Antibody Fv variants against a PAS fold-3 domain-containing protein

Target, a PAS fold-3 domain-containing protein: MNRVLNIRKVGFYCWDITNDRFYLDEICAEFFGISLKQAMQGISIFQMLEKVDIDHRNRVIETALLTLKAASFYDQEYAVRRSDGSILWVRTLGRYLVDEENIPFKRLGTMEEISPPDLRH

Starting Fv, with heavy and light chains each numbered sequentially: VH: EVQLVQSGAEVKKPGSSVKVSCKASGYGFGILAFSWVRQAPGQGLEWMGVIYVLFDYTNYAQKFQGRVTITADESTSTAYMELSSLRSEDTAVYYCARGEGLGVTQLAYWGQGTLVTVSS VL: NFMLTQPHSVSESPGKTVTISCTRSSGSIGDGPVQWYQQRPGSAPTTVIYENTRRPSGVPDRFSGSIDSSSNSASLTISGLKTEDEADYYCQSYDNSSKKIVFGGGTKLTVL

Predicted complex (target, then binder):
């Protein structure tokens, strides 16, 4: 019975690359500390990166570019700094959809809150 | 802090070519997409084409296919548009423009424009 | 490939409301996001509406955008007209199948 009580929250997101809009569900929006209105209107990749802890930002953008160019699976763990000053670690998974010319136009995926890596040792 | 700064006005003879530059400020040039739009005197806006810098992918309006070449130089953060076989009707102001972030469906930032005059 | 058609000119008095139409010739107006640009003489265009209805930061809320599937059109509405609104206005959409930007022909707004 204890495992039923430990249901993890998984949020869903869509990155509309053609329009550069990240759309987040309520769970993902909570992880990033953004309003549901902003999450439903969509925010750019640069606005998303501003939420990522500055020490992780270069790795997160570099991996986004590499996976975007290759249309490969996205899997990154990073810290998010929310507007109230709180820090949350997330794991973001996603896969790209490509058009007939192999240009990515969407990334679809999940986000899950994780423990900080130093606490996992 | 986004600025697009274009090269200066040019006067060209029919049959020649022109190459207009567009220097982007800030970081992230390699992920940006740049469109070129022209406007003849007293006329509307006319989209010429786009480059996705990351993919080195270009797409041109059919009217300009075969005469226009759009390129980018990441080392100087500069996009270029070259139009060949110039005619008097190519006299226009040429703009570079880009979307927010990677977006290609809207033109959020515009250069100041470059007047190209084609006359004998 | 589709065209976007705008009236050549519209005029109205200060304080009144004007609506500029943008009609799509084929396919659905809802198939691509619609932008509206303002252009003053001697200047580059600037965005007043993006993604059909949204205003960029700094654009007054008297500017509004809409789409109408029954007339297959987009509209820019400017209420409380000011003399500074006198400009050319362009609608723009995107053709996802050909990956091309499409502009309307432009509308000259005169504030009398």
């Amino acid at each position: 019975m204890n495992r039923v009580l430990n249901i993890r929250k998984v949020g869903f997101y869509c990155w509309d690359i053609t329009n550069d809009r990240f759309y987040l569900d309520e769970i993902c929006a909570e992880f990033f500390g953004i309003s549901l209105k902003q999450a439903m209107q969509g925010i750019s990749i640069f606005q998303m990166l501003e939420k990522v802890d500055i020490d992780h930002r270069n790795r997160v953008i570099e991996t986004a570019l590499l996976t975007l160019k290759a249309a490969s699976f996205y899997d990154q763990e990073y810290a998010v700094r929310r507007s109230d000053g709180s820090i949350l670690w997330v794991r973001t998974l996603g896969r790209y959809l490509v058009d007939e010319e192999n240009i990515p136009f969407k990334r679809l995926g999940t986000m899950e809150e994780i423990s900080p890596p130093d606490l996992r040792h | 802090e986004v600025q697009l700064v274009q090269s200066g006005a040019e006067v060209k003879k029919p049959g020649s070519s022109v190459k207009v530059s567009c220097k982007a400020s800030g970081y992230g040039f390699g992920i940006l997409a740049f469109s070129w739009v022209r406007q003849a005197p007293g006329q509307g806006l006319e989209w010429m084409g786009v480059i996705y810098v990351l993919f080195d992918y270009t797409n041109y309006a059919q009217k300009f296919q075969g005469r226009v070449t759009i390129t980018a130089d990441e080392s100087t953060s500069t996009a270029y548009m070259e139009l060949s076989s110039l005619r008097s009707e190519d006299t226009a102001v040429y703009y570079c423009a880009r979307g927010e972030g990677l977006g290609v469906t809207q033109l959020a930032y515009w250069g100041q424009g470059t007047l190209v005059t084609v006359s004998s | 490939n589709f065209m976007l058609t705008q009236p050549h000119s519209v005029s109205e008095s200060p304080g009144k409301t004007v609506t500029i139409s943008c009609t799509r010739s084929s396919g659905s107006i809802g198939d691509g996001p619609v932008q509206w640009y303002q252009q003053r003489p001697g200047s580059a265009p600037t965005t007043v509406i993006y993604e059909n209805t949204r205003r960029p930061s700094g654009v007054p809320d008297r500017f509004s955008g809409s789409i109408d599937s029954s007339s297959n059109s987009a509209s820019l509405t400017i209420s409380g007209l000011k003399t500074e609104d006198e400009a050319d206005y362009y609608c723009q959409s995107y053709d996802n199948s050909s990956k091309k930007i499409v502009f309307g022909g432009g509308t000259k707004l005169t504030v009398l």

All structures and binding effects described here come from computational prediction rather than laboratory measurement.

1. Q: Is light K99T likely to harm binding? A: Yes, the predicted harm is large. Light K99 forms salt bridges with target D99 and E101, which a short, neutral threonine cannot make, and the variant has no reliably modelled binding position. The starting design remains the parent, the best so far and the basis for the next substitution.

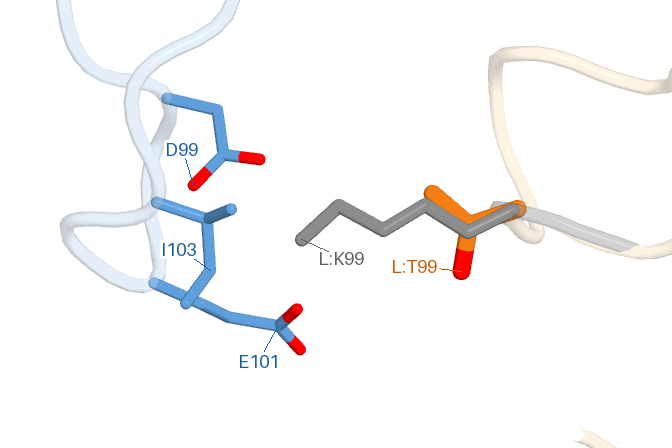
Light K99T overlaid on the parent's pose, with the old side chain gray, the new one orange, and target D99, E101 and I103 blue. Here and below, any dashes link polar atoms that lie close in one sampled model; a bond that most other predictions lack is treated as absent in the text.

2. Q: Does heavy G103Y favour or disfavour binding? A: It is predicted to disfavour binding strongly. The glycine only grazes target I17, T18, N19 and D20, and with tyrosine the complex cannot be placed with confidence. There may be no room for a ring here. The parent stays.

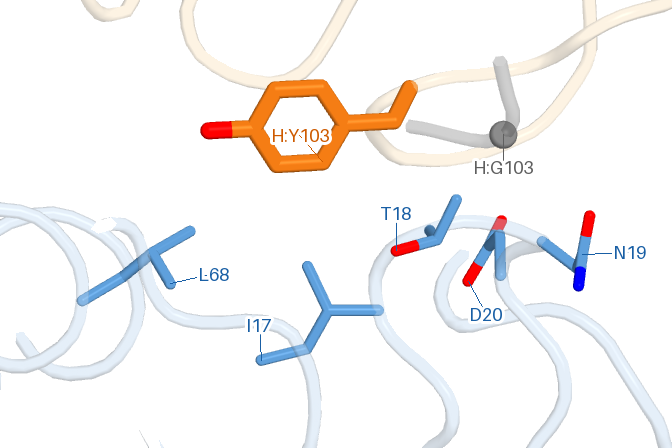
Heavy G103Y with target I17, T18, N19, D20 and L68.

3. Q: How should heavy I31F rank against the parent? A: Above it in predicted binding. Isoleucine reaches target F46 and L65; phenylalanine adds I45, L49, I61, A64 and L68, apparently filling this hydrophobic, helical patch more fully. Among other shifts, heavy L32 meets target F46, and the backbone hydrogen bond to target D20 passes from heavy L102 to heavy G101. This design becomes the parent.

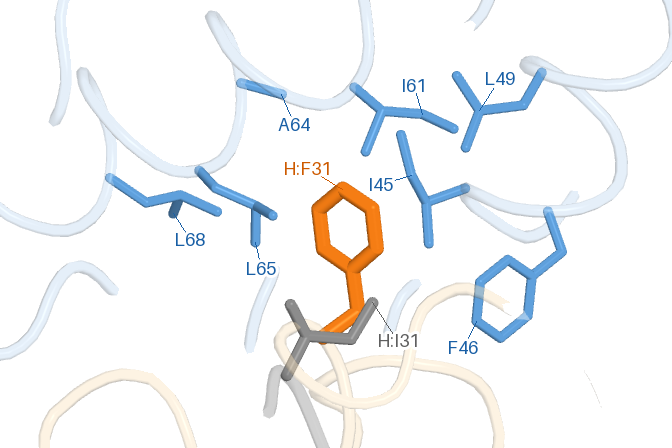
Heavy I31F with target I45, F46, L49, I61, A64, L65 and L68.

4. Q: How does heavy V104H affect the bound state? A: The modelled complex is destabilised. Histidine keeps the backbone-to-backbone hydrogen bond with target T18 and adds packing there, but heavy Y57 loses its packing against target I103, as does heavy T105 against target N19. Those losses may outweigh the gain, and valine stays.

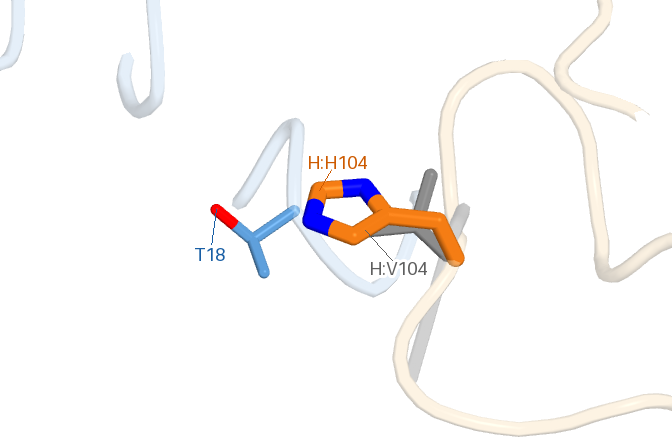
Heavy V104H with target T18.

5. Q: What binding outcome is expected of light N96Y? A: Likely an improvement on the parent. Asparagine hardly reaches target T18, whereas tyrosine rests against it and hydrogen bonds to target N19. A longer side chain with a polar tip seems to suit this gap. The substitution is carried forward.

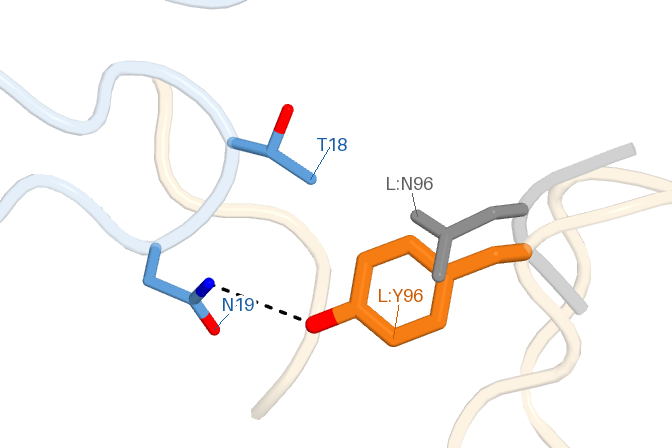
Light N96Y with target T18 and N19.

6. Q: Is heavy G101I likely to harm binding? A: Yes, severely, according to the prediction. Isoleucine gains contact with target I45 and F46 but gives up glycine's backbone hydrogen bond to target D20. Heavy L32 and F55 lose target F46 and K69 respectively, and heavy Y57 loses its hydrogen bond to target E101. The bulk probably displaces neighbouring loops, and the parent stays.

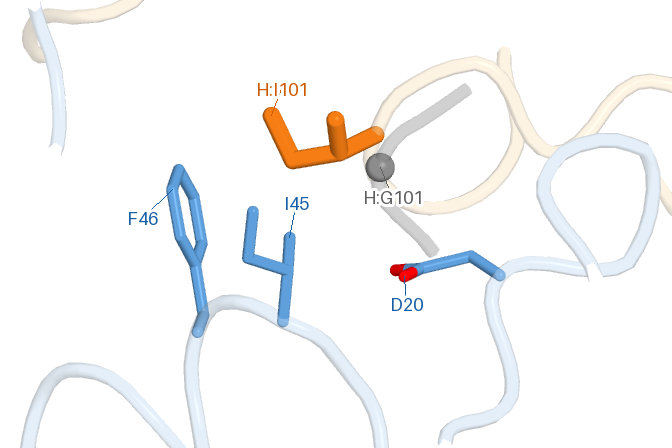
Heavy G101I with target D20, I45 and F46.

7. Q: Does light K99N favour or disfavour binding? A: It strongly disfavours predicted binding. Asparagine cannot replace the salt bridges to target D99 and E101, and no dependable bound arrangement emerges. Together with threonine, this suggests that polarity is not enough without lysine's charge and reach. Lysine stays.

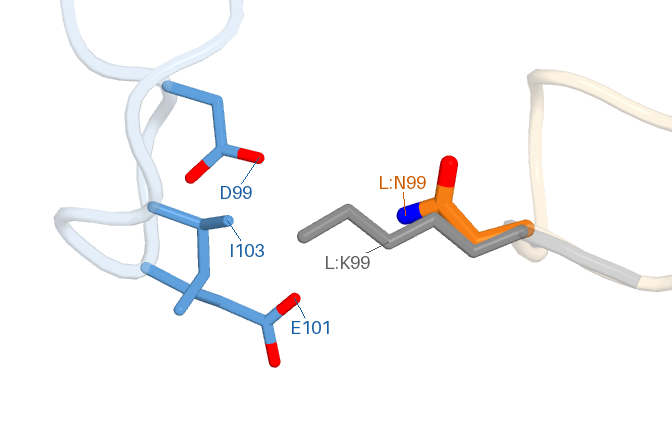
Light K99N overlaid on the parent's pose, with target D99, E101 and I103.

8. Q: How should heavy L102M rank against the parent? A: Above it, as computed. Methionine keeps leucine's contacts with target I17 and L68 and adds target W15, although heavy Y57 loses its hydrogen bond to target E101. A flexible, unbranched chain may fit better among these nonpolar residues. This is the new parent.

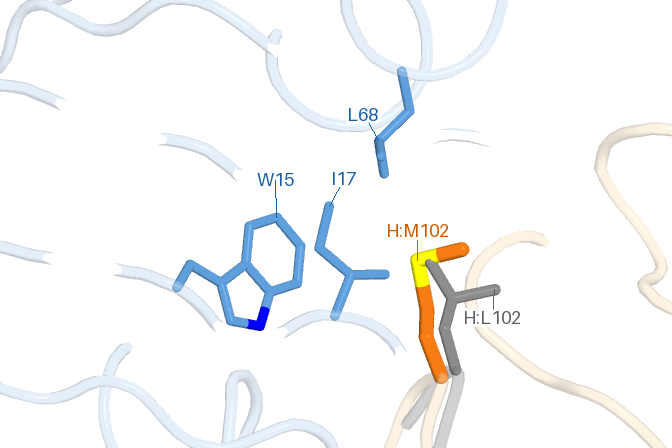
Heavy L102M with target W15, I17 and L68.

9. Q: How does heavy F55G affect the bound state? A: It is predicted to destabilise it. The ring lies against target L68, K69, I103 and P104, while glycine makes no lasting contact. Heavy Y52 also loses target I103, and heavy Y57 trades packing for a hydrogen bond at target E101. Lost nonpolar coverage is the likely cost, and phenylalanine stays.

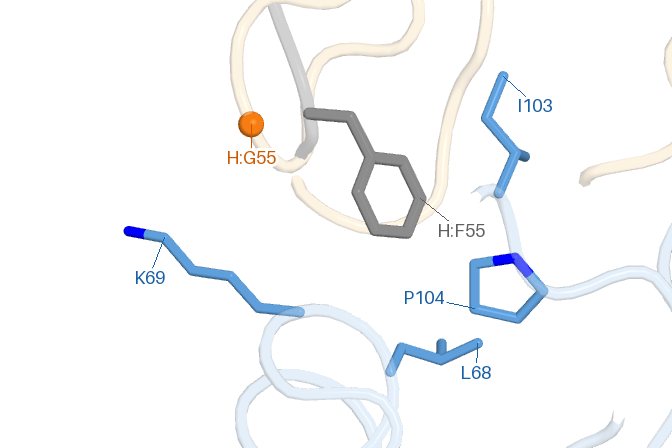
Heavy F55G with target L68, K69, I103 and P104.

10. Q: What binding outcome is expected of heavy M102Y? A: Binding is likely impaired. Tyrosine keeps target I17 and L68 and gains a backbone hydrogen bond to target D20, but misses target W15, as leucine does just before methionine replaces it. The rigid ring may adapt less well to this site. Methionine stays.

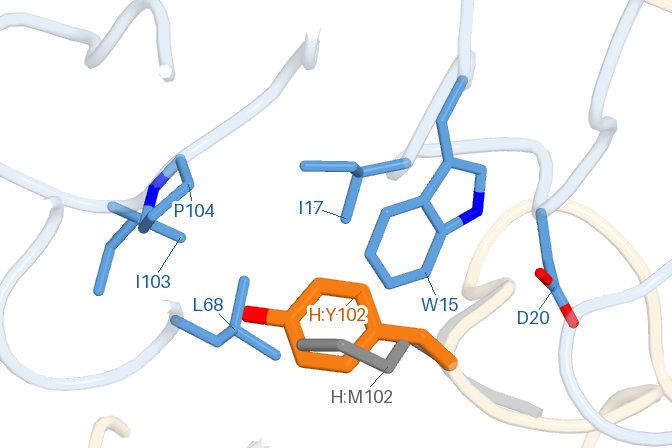
Heavy M102Y with target W15, I17, D20, L68, I103 and P104.

11. Q: Is light P33Y likely to harm binding? A: No, it is predicted to be about neutral. Both residues merely brush target N19, so the larger ring seems to add little. Heavy Y57 regains its hydrogen bond to target E101 without evident benefit. The parent is unchanged.

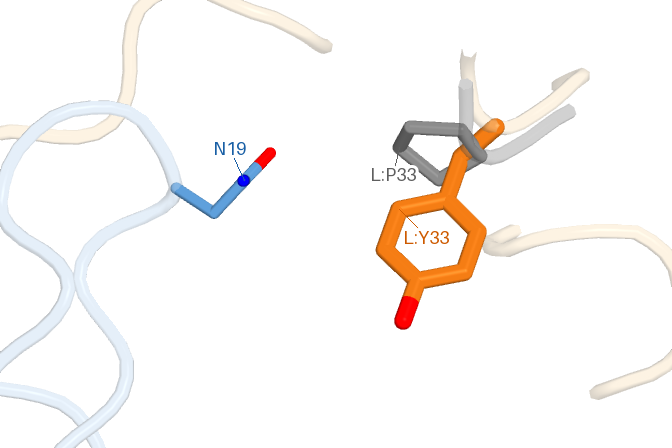
Light P33Y with target N19.

12. Q: Does heavy Y27R favour or disfavour binding? A: It is predicted to do neither appreciably. Tyrosine lies against target F46 and I61; arginine instead hydrogen bonds to target N58 and brings its positive charge near target R57. The new bond may offset the lost packing and the repulsion. Tyrosine stays.

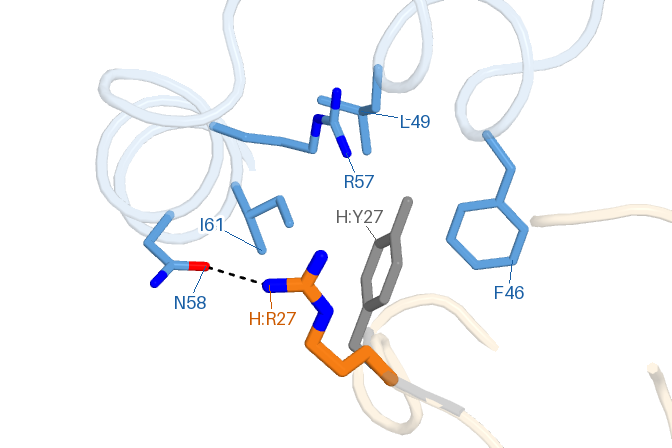
Heavy Y27R with target F46, L49, R57, N58 and I61.

13. Q: How should heavy L54V rank against the parent? A: Above it in modelled binding. Valine keeps target L65 and L68 but drops K69, which alone does not explain a gain. The smaller residue may let other loops settle: heavy Y27 meets target R57, heavy M102 meets target D20, and heavy Y57 hydrogen bonds to target E101. This design becomes the parent.

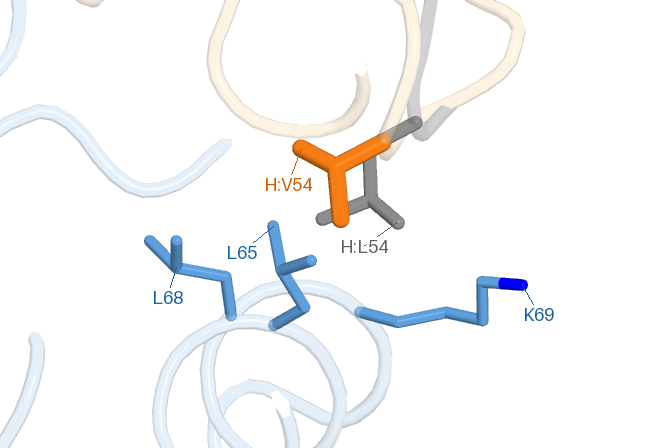
Heavy L54V with target L65, L68 and K69.

14. Q: How does heavy F31M affect the bound state? A: Its predicted stability is about the same. Methionine loses target L49 and I61, gains W15, and keeps I45, F46, A64, L65 and L68. Heavy V54 loses target L68 and heavy M102 loses target D20, yet broad hydrophobic coverage appears sufficient. Phenylalanine stays.

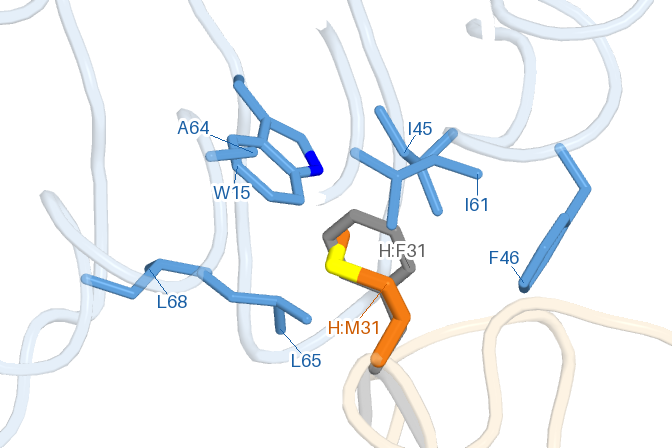
Heavy F31M with target W15, I45, F46, I61, A64, L65 and L68.

15. Q: What binding outcome is expected of light R54D? A: Likely one comparable to the parent's. Arginine touches target Q41 but sits near the similarly charged target R21, while aspartate holds no persistent contact. Lost packing and relieved repulsion may cancel. The substitution is not kept.

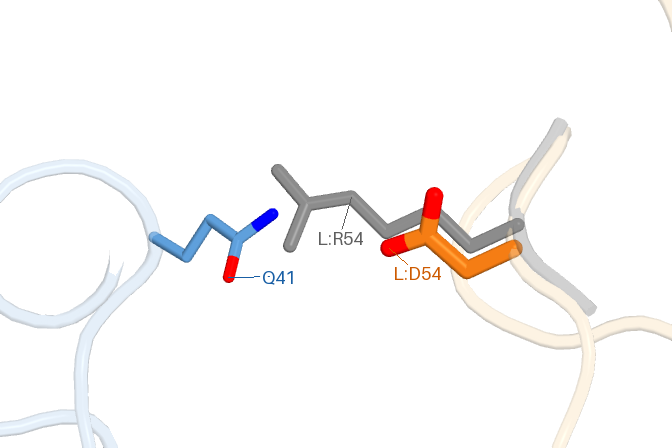
Light R54D with target Q41.

16. Q: Is heavy G30V likely to harm binding? A: Yes, predicted binding is weaker. Valine presses against target L65, which glycine only skims, and heavy Y52 gains a hydrogen bond to the target I17 backbone. However, heavy Y27 loses its hydrogen bond to target E50 and its contact with R57, and heavy V54 loses target L68. The added side chain may shift the loop, and glycine stays.

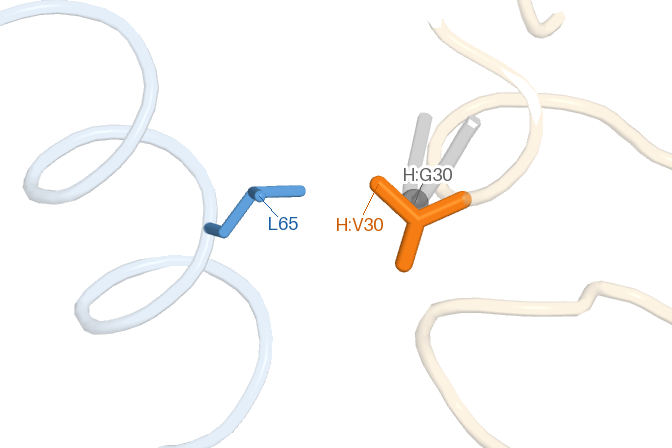
Heavy G30V with target L65.

The best design overall, heavy I31F + heavy L54V + heavy L102M + light N96Y, has a confidently modelled interface and is predicted to bind far better than the start: VH: EVQLVQSGAEVKKPGSSVKVSCKASGYGFGFLAFSWVRQAPGQGLEWMGVIYVVFDYTNYAQKFQGRVTITADESTSTAYMELSSLRSEDTAVYYCARGEGMGVTQLAYWGQGTLVTVSS VL: NFMLTQPHSVSESPGKTVTISCTRSSGSIGDGPVQWYQQRPGSAPTTVIYENTRRPSGVPDRFSGSIDSSSNSASLTISGLKTEDEADYYCQSYDYSSKKIVFGGGTKLTVL

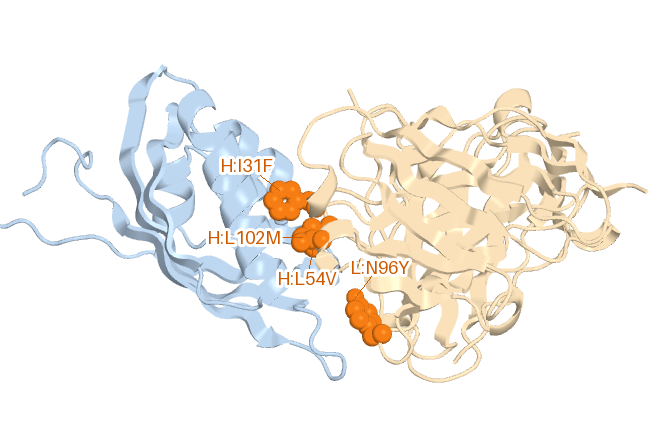
The final complex, with the target pale blue, the binder pale orange, and side chains that differ from the start as orange spheres.

The predictions favour a binder that covers the target's hydrophobic surface. Heavy 31 suits a large nonpolar side chain, phenylalanine or methionine, against the helices bearing target F46 and L65. Heavy 102 does best with methionine reaching target W15, I17 and L68. Heavy 55 benefits from a ring over target L68, I103 and P104, while heavy 54 prefers valine to leucine.

Among polar contacts, they favour lysine at light 99 facing target D99 and E101, and tyrosine at light 96 joining heavy V104 and T105 at target T18 and N19. Heavy 27, light 33 and light 54 each tolerate the one alternative tried. The changes to avoid are neutralising light K99, removing the heavy F55 ring, placing tyrosine at heavy 102 or histidine at heavy 104, and adding bulk at heavy G30 or, especially, heavy G101 and G103.